# Tuning a nanobody against an acyl carrier protein

A phenylalanine in a loop is the only aromatic residue at this site on an acyl carrier protein from Flavobacteriaceae. Around it lie aliphatic side chains mixed with polar and charged ones. The binder is a nanobody, and each mutant is made from the running best and compared with it. All structures are predicted, and every effect comes from comparing the scores of modelled interfaces, not from measurement.

Target sequence: MKKDFLKNFESILDEEPNFKLEMNSKFRDLDEWDSLTALSLIVMLDEKYNVKLSGDQIKVFETLEDIFNIL

Starting nanobody: QVQLQESGGGLVQPGGSLRLSCAASGSITNIQMMGWYRQPPGKQREWVATILSGGKIYYADSVKGRFAISRDNAKNTVYLQMNDLKPEDTAVYYCNALINGQDSWGQGTQVTVSS

The predicted pose of the binder on its target:
């Protein structure tokens, strides 16, 4: 479950992450993180987990674990 | 369908306190997060505070130490205790929640801080 989430999150990135992704990772620290990456995350969460986050809601989360725990 | 109803807004003097409430009702299976946003006059809506289903709490820097978010799971209700209120806290306060995997908003409650 956690391994699947990390894999799914990594799949939204076009490039290798600039650090190893773990559940405690702060995803906004990724070099690739921008508004397009945020939209890709929203789409992935809807497609894979049936969770429809808004742009306002995604800004609240700090770590990958924050997201995982509300799935 | 889920509804959010805010209450507790009003007029208060600087330095005063208010407690906002937001009750969720309807077909609720899972409340994943609840929180508060505010829209000051003529400005964009801004985030205030959020509580996640696991109990983790986040605050905007501008309200840390003055505002406290809490919840009552039995009533599906979230509260915002606002202390040491300032004129810049004047805004319409909106409840926001992720419930059953869906984003929901209340209609807002006016908070006015004026001498």
């Amino acid at each position: 479950m956690k391994k699947d989430f990390l894999k799914n999150f990594e799949s939204i990135l076009d490039e290798e992450p600039n650090f190893k992704l773990e559940m405690n990772s702060k995803f906004r620290d990724l070099d690739e993180w921008d508004s397009l990456t945020a939209l890709s995350l929203i789409v992935m969460l809807d497609e894979k987990y049936n969770v429809k986050l808004s742009g306002d809601q995604i800004k609240v989360f700090e770590t990958l674990e924050d997201i995982f725990n509300i799935l | 369908q889920v509804q959010l109803q805010e209450s507790g807004g009003g007029l208060v003097q600087p330095g005063g306190s208010l407690r906002l409430s937001c009750a969720a009702s309807g077909s609720i299976t899972n409340i994943q997060m609840m929180g508060w946003y505010r829209q000051p006059p003529g400005k964009q809506r801004e985030w205030v505070a959020t509580i996640l289903s696991g109990g983790k709490i986040y605050y905007a820097d501008s309200v840390k130490g003055r505002f406290a978010i809490s919840r009552d799971n039995a009533k599906n209700t979230v509260y915002l205790q606002m202390n040491d209120l300032k004129p810049e806290d004047t805004a319409v306060y909106y409840c926001n929640a992720l419930i059953n995997g869906q984003d929901s908003w209340g209609q807002g409650t006016q908070v006015t801080v004026s001498s």

Residues are numbered sequentially along each chain, not by an antibody scheme. At the start, the nanobody's CDR1 touches target Q57, V60, F61 and I70. CDR2 covers target V60 to D66, CDR3 runs along target V51 to Q57, and framework Y37 and R45 meet target D56.

## 1. K56F

With K56F in CDR2, predicted affinity decreases sharply. The lysine forms a salt bridge with target D66, whereas the phenylalanine mutant has no reliable pose. An uncharged ring is probably a poor partner for that carboxylate. The starting design remains the running best.

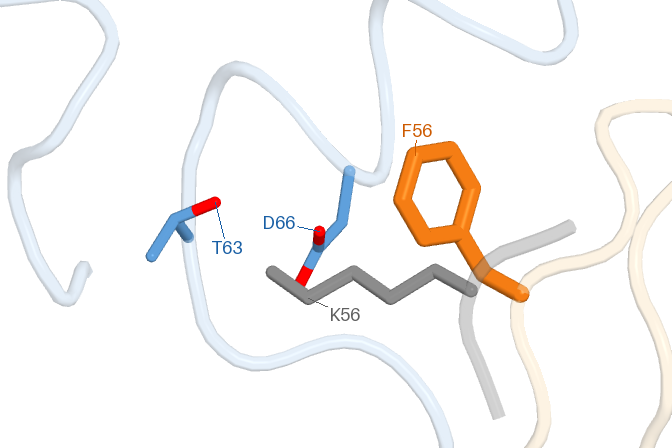
K56F near target T63 and D66, with the old side chain gray, the new one orange and target residues blue. Throughout, dashed lines are the polar contacts of just the one model drawn; the text follows the consensus of the predictions, so the two can differ.

## 2. L52T

L52T, also in CDR2, leaves predicted affinity essentially unchanged. Leucine rests on target F61 and D66, while threonine touches target I70. Binder Y58 gains contact with target V60 and F61, but hydrogen bonds to target E62 and the I70 backbone disappear, as does binder M33's contact with V60. Gains and losses seem to cancel, and leucine stays.

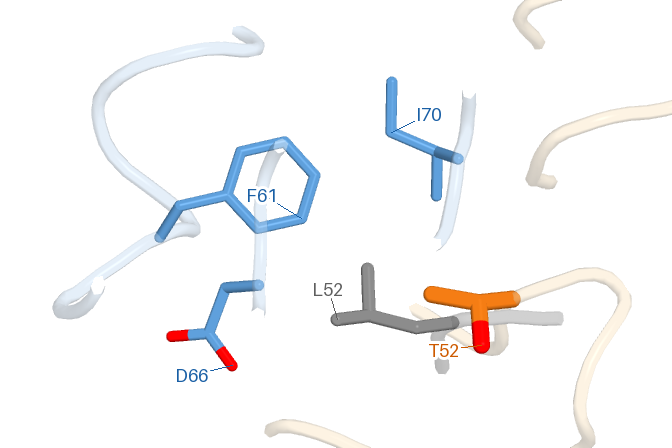
L52T with target F61, D66 and I70.

## 3. L98I

The CDR3 substitution L98I is far inferior by the score. Leucine lies against target V51 and L53, and with isoleucine the model cannot settle on a complex. The two are equally large and similarly hydrophobic, so shape may matter here: isoleucine branches closer to the backbone. L98 is retained.

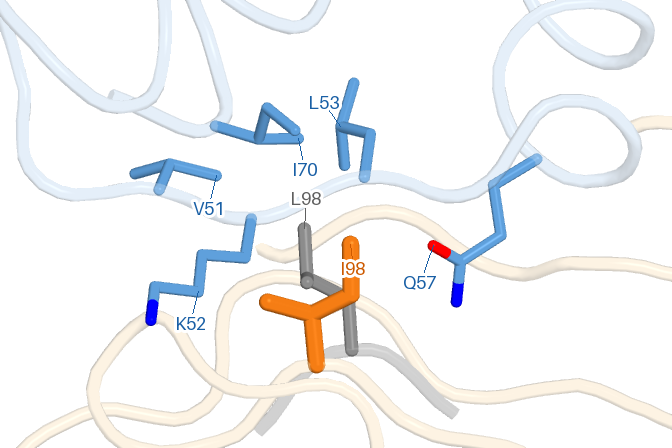
L98I with target V51, K52, L53, Q57 and I70.

## 4. M33I

M33I in CDR1 is about as likely to bind as the running best, by the model. Methionine touches target Q57, V60 and F61. The shorter isoleucine keeps Q57 and F61, and binder Y58 picks up V60, so the patch stays covered. The substitution is not carried forward.

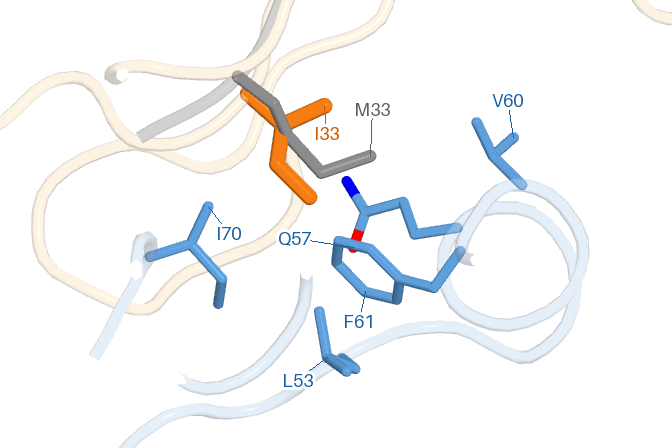
M33I with target L53, Q57, V60, F61 and I70.

## 5. N96F+A97H+L98W

Predicted affinity is much lower for N96F+A97H+L98W. In the running best, the binder's N96 side chain and A97 backbone hydrogen-bond to target Q57, and L98 supplies hydrophobic contact. The mutant has no dependable pose. Three rings may crowd this stretch of CDR3, though their effects cannot be separated, and all are discarded.

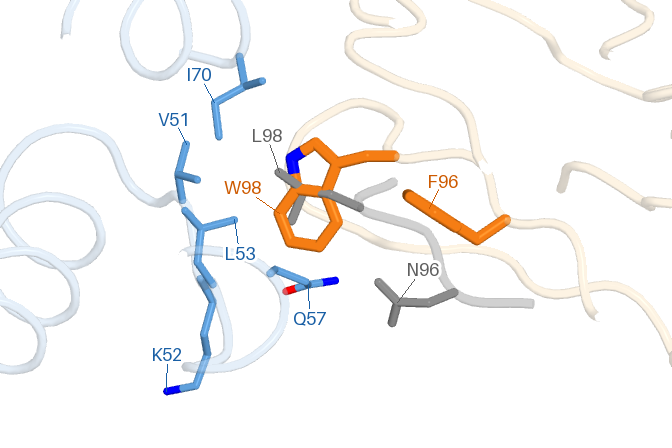
L98W and N96F with target V51, K52, L53, Q57 and I70.

## 6. L52I

With L52I, predicted affinity increases. The side chain leaves target F61 and D66 for target I70. Binder Y58 gains V60 and F61, and binder D103 reaches target S54. In exchange, Y58 lets go of target E62, and binder Q32 loses its hydrogen bond to the I70 backbone.

Threonine causes a similar rearrangement without benefit. Both residues branch at the beta carbon, but isoleucine offers I70 more nonpolar surface, which may explain the difference. L52I becomes the running best.

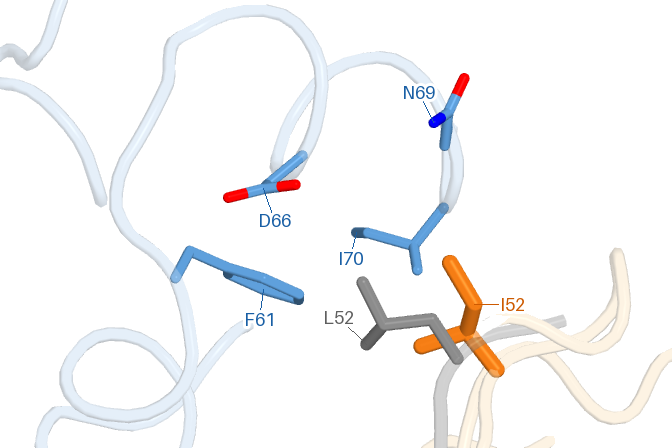
L52I with target F61, D66, N69 and I70.

## 7. L98F

L98F makes the nanobody far less likely to bind, by the model. In the running best, leucine contacts target V51, and with phenylalanine no trustworthy pose emerges. As with isoleucine, hydrophobicity alone appears insufficient, and a flat, rigid ring may not fit. Leucine stays.

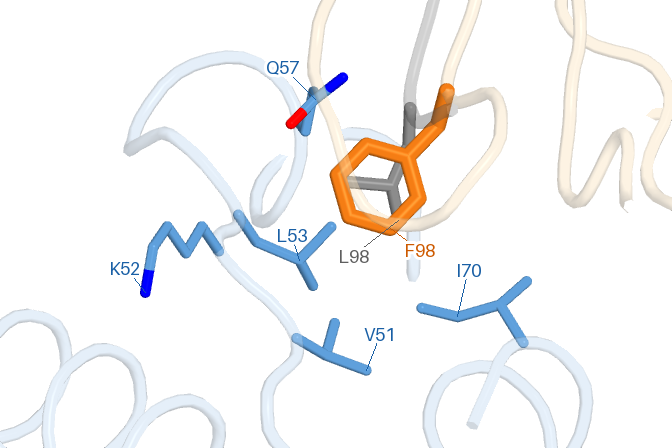
L98F with target V51, K52, L53, Q57 and I70.

## 8. I52L+G54N+D103N

I52L+G54N+D103N ranks as far inferior by the score. Binder L52 returns from target I70 to F61 and D66. Binder N54 only grazes target N69, where glycine has no steady contact. Binder N103 keeps the hydrogen bond to target Q57 but leaves S54.

Some starting contacts return, while the bond from binder A97 to Q57 and the contact of binder W105 with target D56 are lost. Undoing L52I plausibly contributes, but no substitution is isolated here. None is kept.

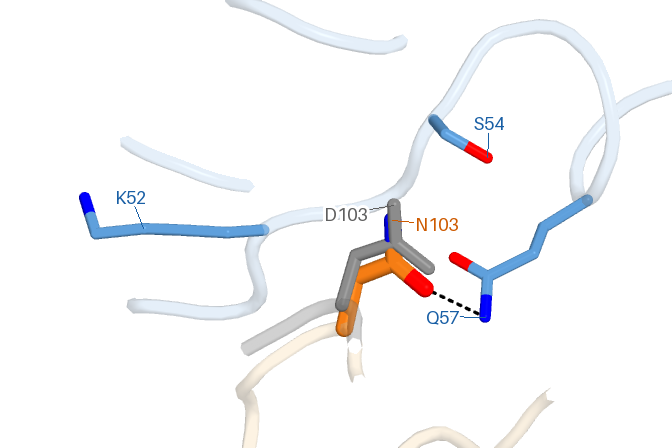
D103N with target K52, S54 and Q57.

## 9. L98S

Predicted affinity decreases steeply with L98S. A small, polar serine replaces the leucine that rests on target V51, and the model finds no convincing complex. Together with isoleucine and phenylalanine, this suggests that the position needs both nonpolar bulk and a particular shape. The running best is unchanged.

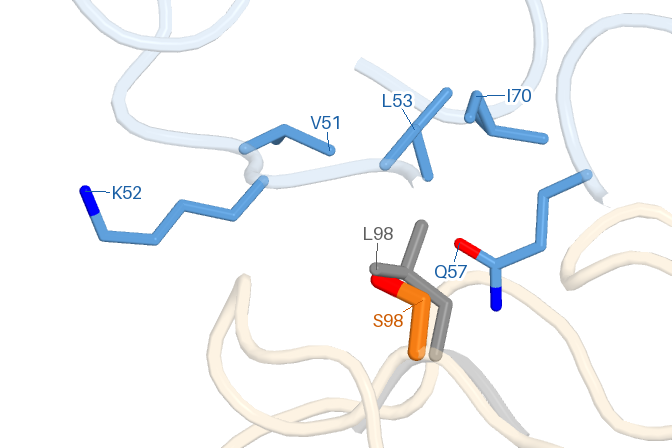
L98S with target V51, K52, L53, Q57 and I70.

## 10. Y58V

For Y58V in CDR2, predicted affinity is lower. Tyrosine spans target V60, F61 and D66 and hydrogen-bonds to D66, while valine merely brushes V60. Binder I52 shifts from target I70 to V60 and F61, and binder Q32 regains its bond to the I70 backbone. CDR3 loses two contacts, binder A97 with target Q57 and binder D103 with target S54. Tyrosine stays.

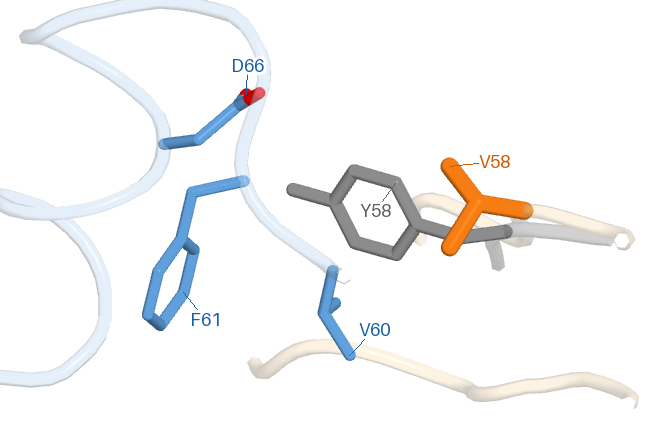
Y58V with target V60, F61 and D66.

## 11. Y58P

Y58P is on a par with the running best by the score. Proline also makes only glancing contact with target V60, and the surrounding changes largely repeat those with valine. Losing the tyrosine's contacts therefore cannot alone explain the valine result. The proline mutant keeps the bond from binder A97 to target Q57, which may be the difference. With nothing gained, Y58 is retained.

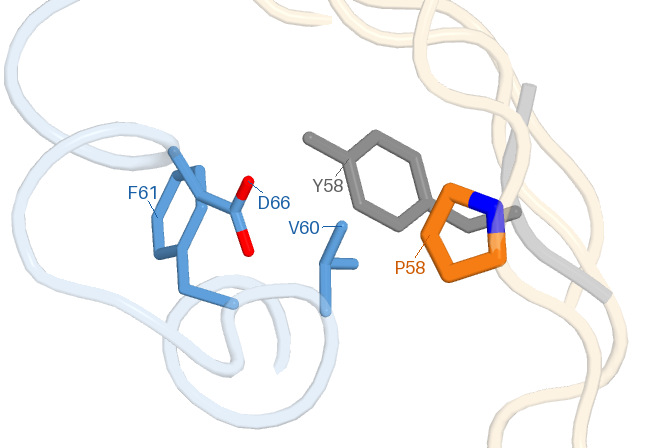
Y58P with target V60, F61 and D66.

## 12. Y58V+A97E+L98R

By the model, Y58V+A97E+L98R is much less likely to bind. The original residues contact target V60, F61, D66, Q57 and V51, and the mutant cannot be placed with confidence. Y58V is unfavorable by itself, and two charges near the nonpolar V51 may add to the cost. All three are dropped.

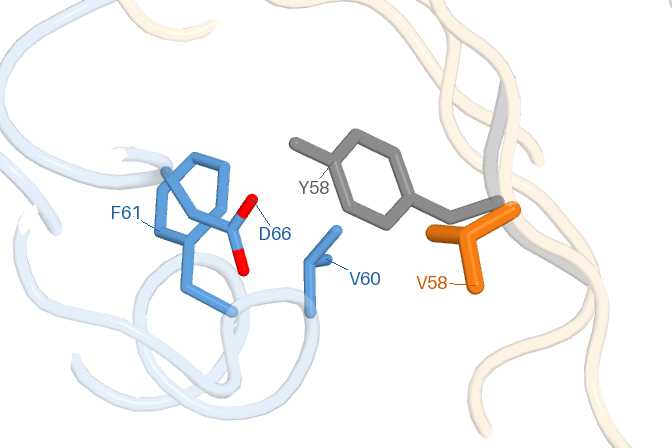
Y58V, laid onto the earlier design's pose, with target V60, F61 and D66.

## 13. K56R+Y58S+D103T

K56R+Y58S+D103T has a far lower predicted affinity. Arginine keeps the salt bridge to target D66 and adds a hydrogen bond to the V60 backbone. Serine hardly reaches V60. Threonine keeps target Q57 and trades S54 for a bond to the target K52 backbone.

Elsewhere, binder R45 and W105 both lose target D56, and binder A97 loses its bond to Q57. These losses may outweigh the new bonds, which shows why a substitution must be read across the whole interface. The mutant is set aside.

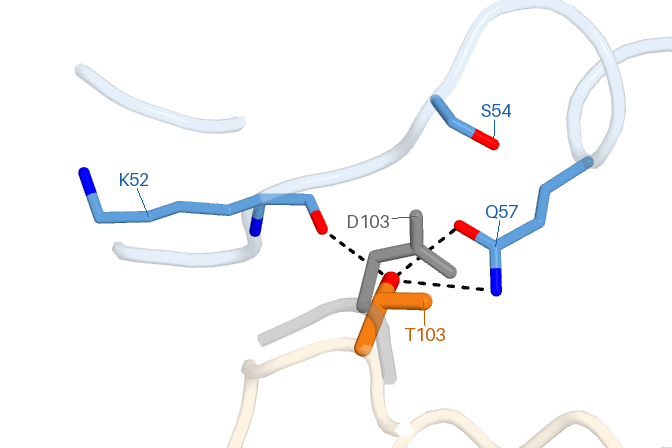
D103T with target K52, S54 and Q57.

## 14. I52Q

I52Q is inferior by the score. Glutamine still touches target I70 and adds a hydrogen bond to the target D66 backbone. Binder D103 now hydrogen-bonds to target S54, but binder Y58 loses F61. Extra hydrogen bonds apparently do not make up for replacing a branched hydrocarbon with a flexible amide, so isoleucine stays.

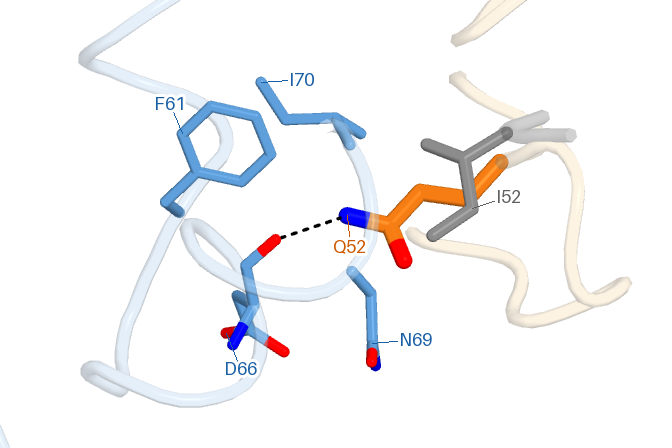
I52Q with target F61, D66, N69 and I70.

## 15. D103E

With D103E in CDR3, predicted affinity is higher. Aspartate touches target S54 and hydrogen-bonds to target Q57. Glutamate, one carbon longer, hydrogen-bonds to S54 instead while still lying against Q57. It also comes close to the like charge of target D56, which would normally be a penalty. Better reach to S54 may compensate, though the contacts do not fully explain the gain. The running best is now L52I+D103E.

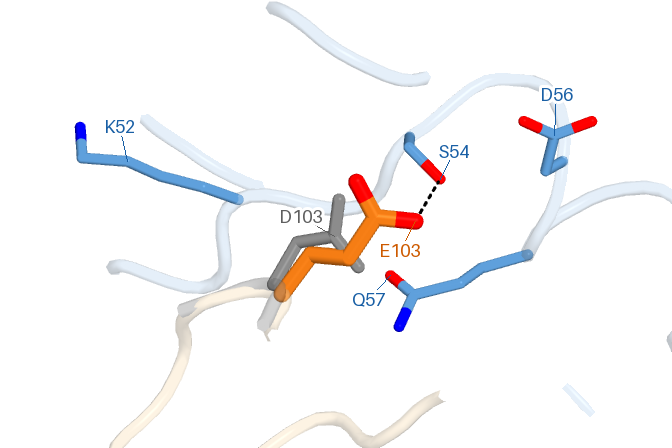
D103E with target K52, S54, D56 and Q57.

## 16. Q32N+T50V+G54T

Q32N+T50V+G54T is more likely to bind, by the model. In CDR1, asparagine hydrogen-bonds to the target I70 backbone, where glutamine only rests against that residue. In CDR2, valine keeps the contact with target V60, with a methyl in place of threonine's hydroxyl. The new binder T54 reaches target N69, giving that position a steady contact.

Framework W47 gains packing and a backbone hydrogen bond at target K59, and binder I52 adds F61, while binder M33 loses V60. The credit cannot be divided, and all three substitutions are kept.

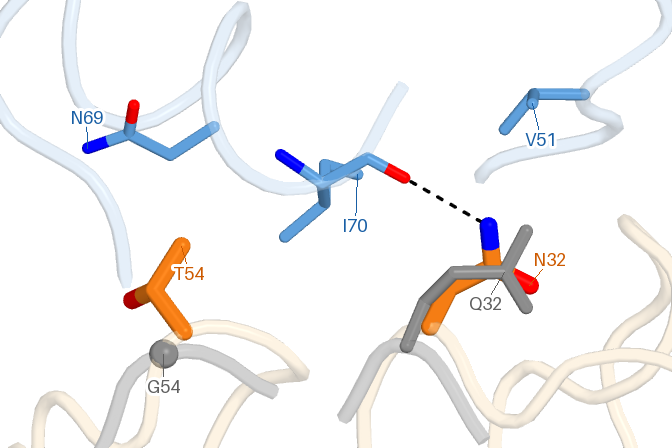
Q32N and G54T with target V51, N69 and I70.

## The resulting design

The best design overall is Q32N+T50V+L52I+G54T+D103E. Its modelled interface is confident, and its predicted affinity is far higher than that of the start.

Final nanobody: QVQLQESGGGLVQPGGSLRLSCAASGSITNINMMGWYRQPPGKQREWVAVIISTGKIYYADSVKGRFAISRDNAKNTVYLQMNDLKPEDTAVYYCNALINGQESWGQGTQVTVSS

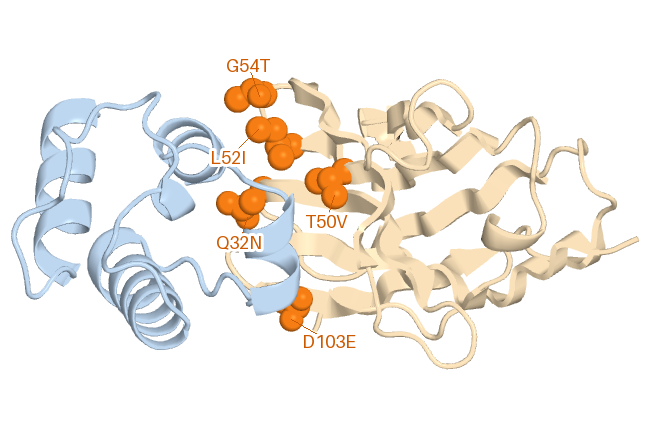
The final complex, with the target pale blue, the binder pale orange and side chains that differ from the start as orange spheres.

## What this target wants

The predictions favor nonpolar cover over target V60, F61 and I70, supplied by binder M33, W47, V50, I52 and Y58. At binder position 52, isoleucine outperforms leucine, threonine and glutamine. There is some latitude nearby, since M33I and Y58P are neutral, although Y58V is not.

Against target V51, the predictions favor leucine at binder position 98. Every mutant that replaces it lacks a reliable pose, even the one with isoleucine.

Polar contacts frame this core. Binder K56 supplies a positive charge for target D66, and binder R45 does the same for target D56. Binder N96 and the A97 backbone hold target Q57, and glutamate is preferred to aspartate at binder position 103, beside target S54. Small polar residues at binder positions 32 and 54 suit the edge at target N69 and I70, though they are tested only in combinations.

The predictions argue against an aromatic ring in place of binder K56, against crowding binder positions 96 to 98 with large side chains, and against new hydrogen bonds that come at the expense of existing contacts with target D56 and Q57.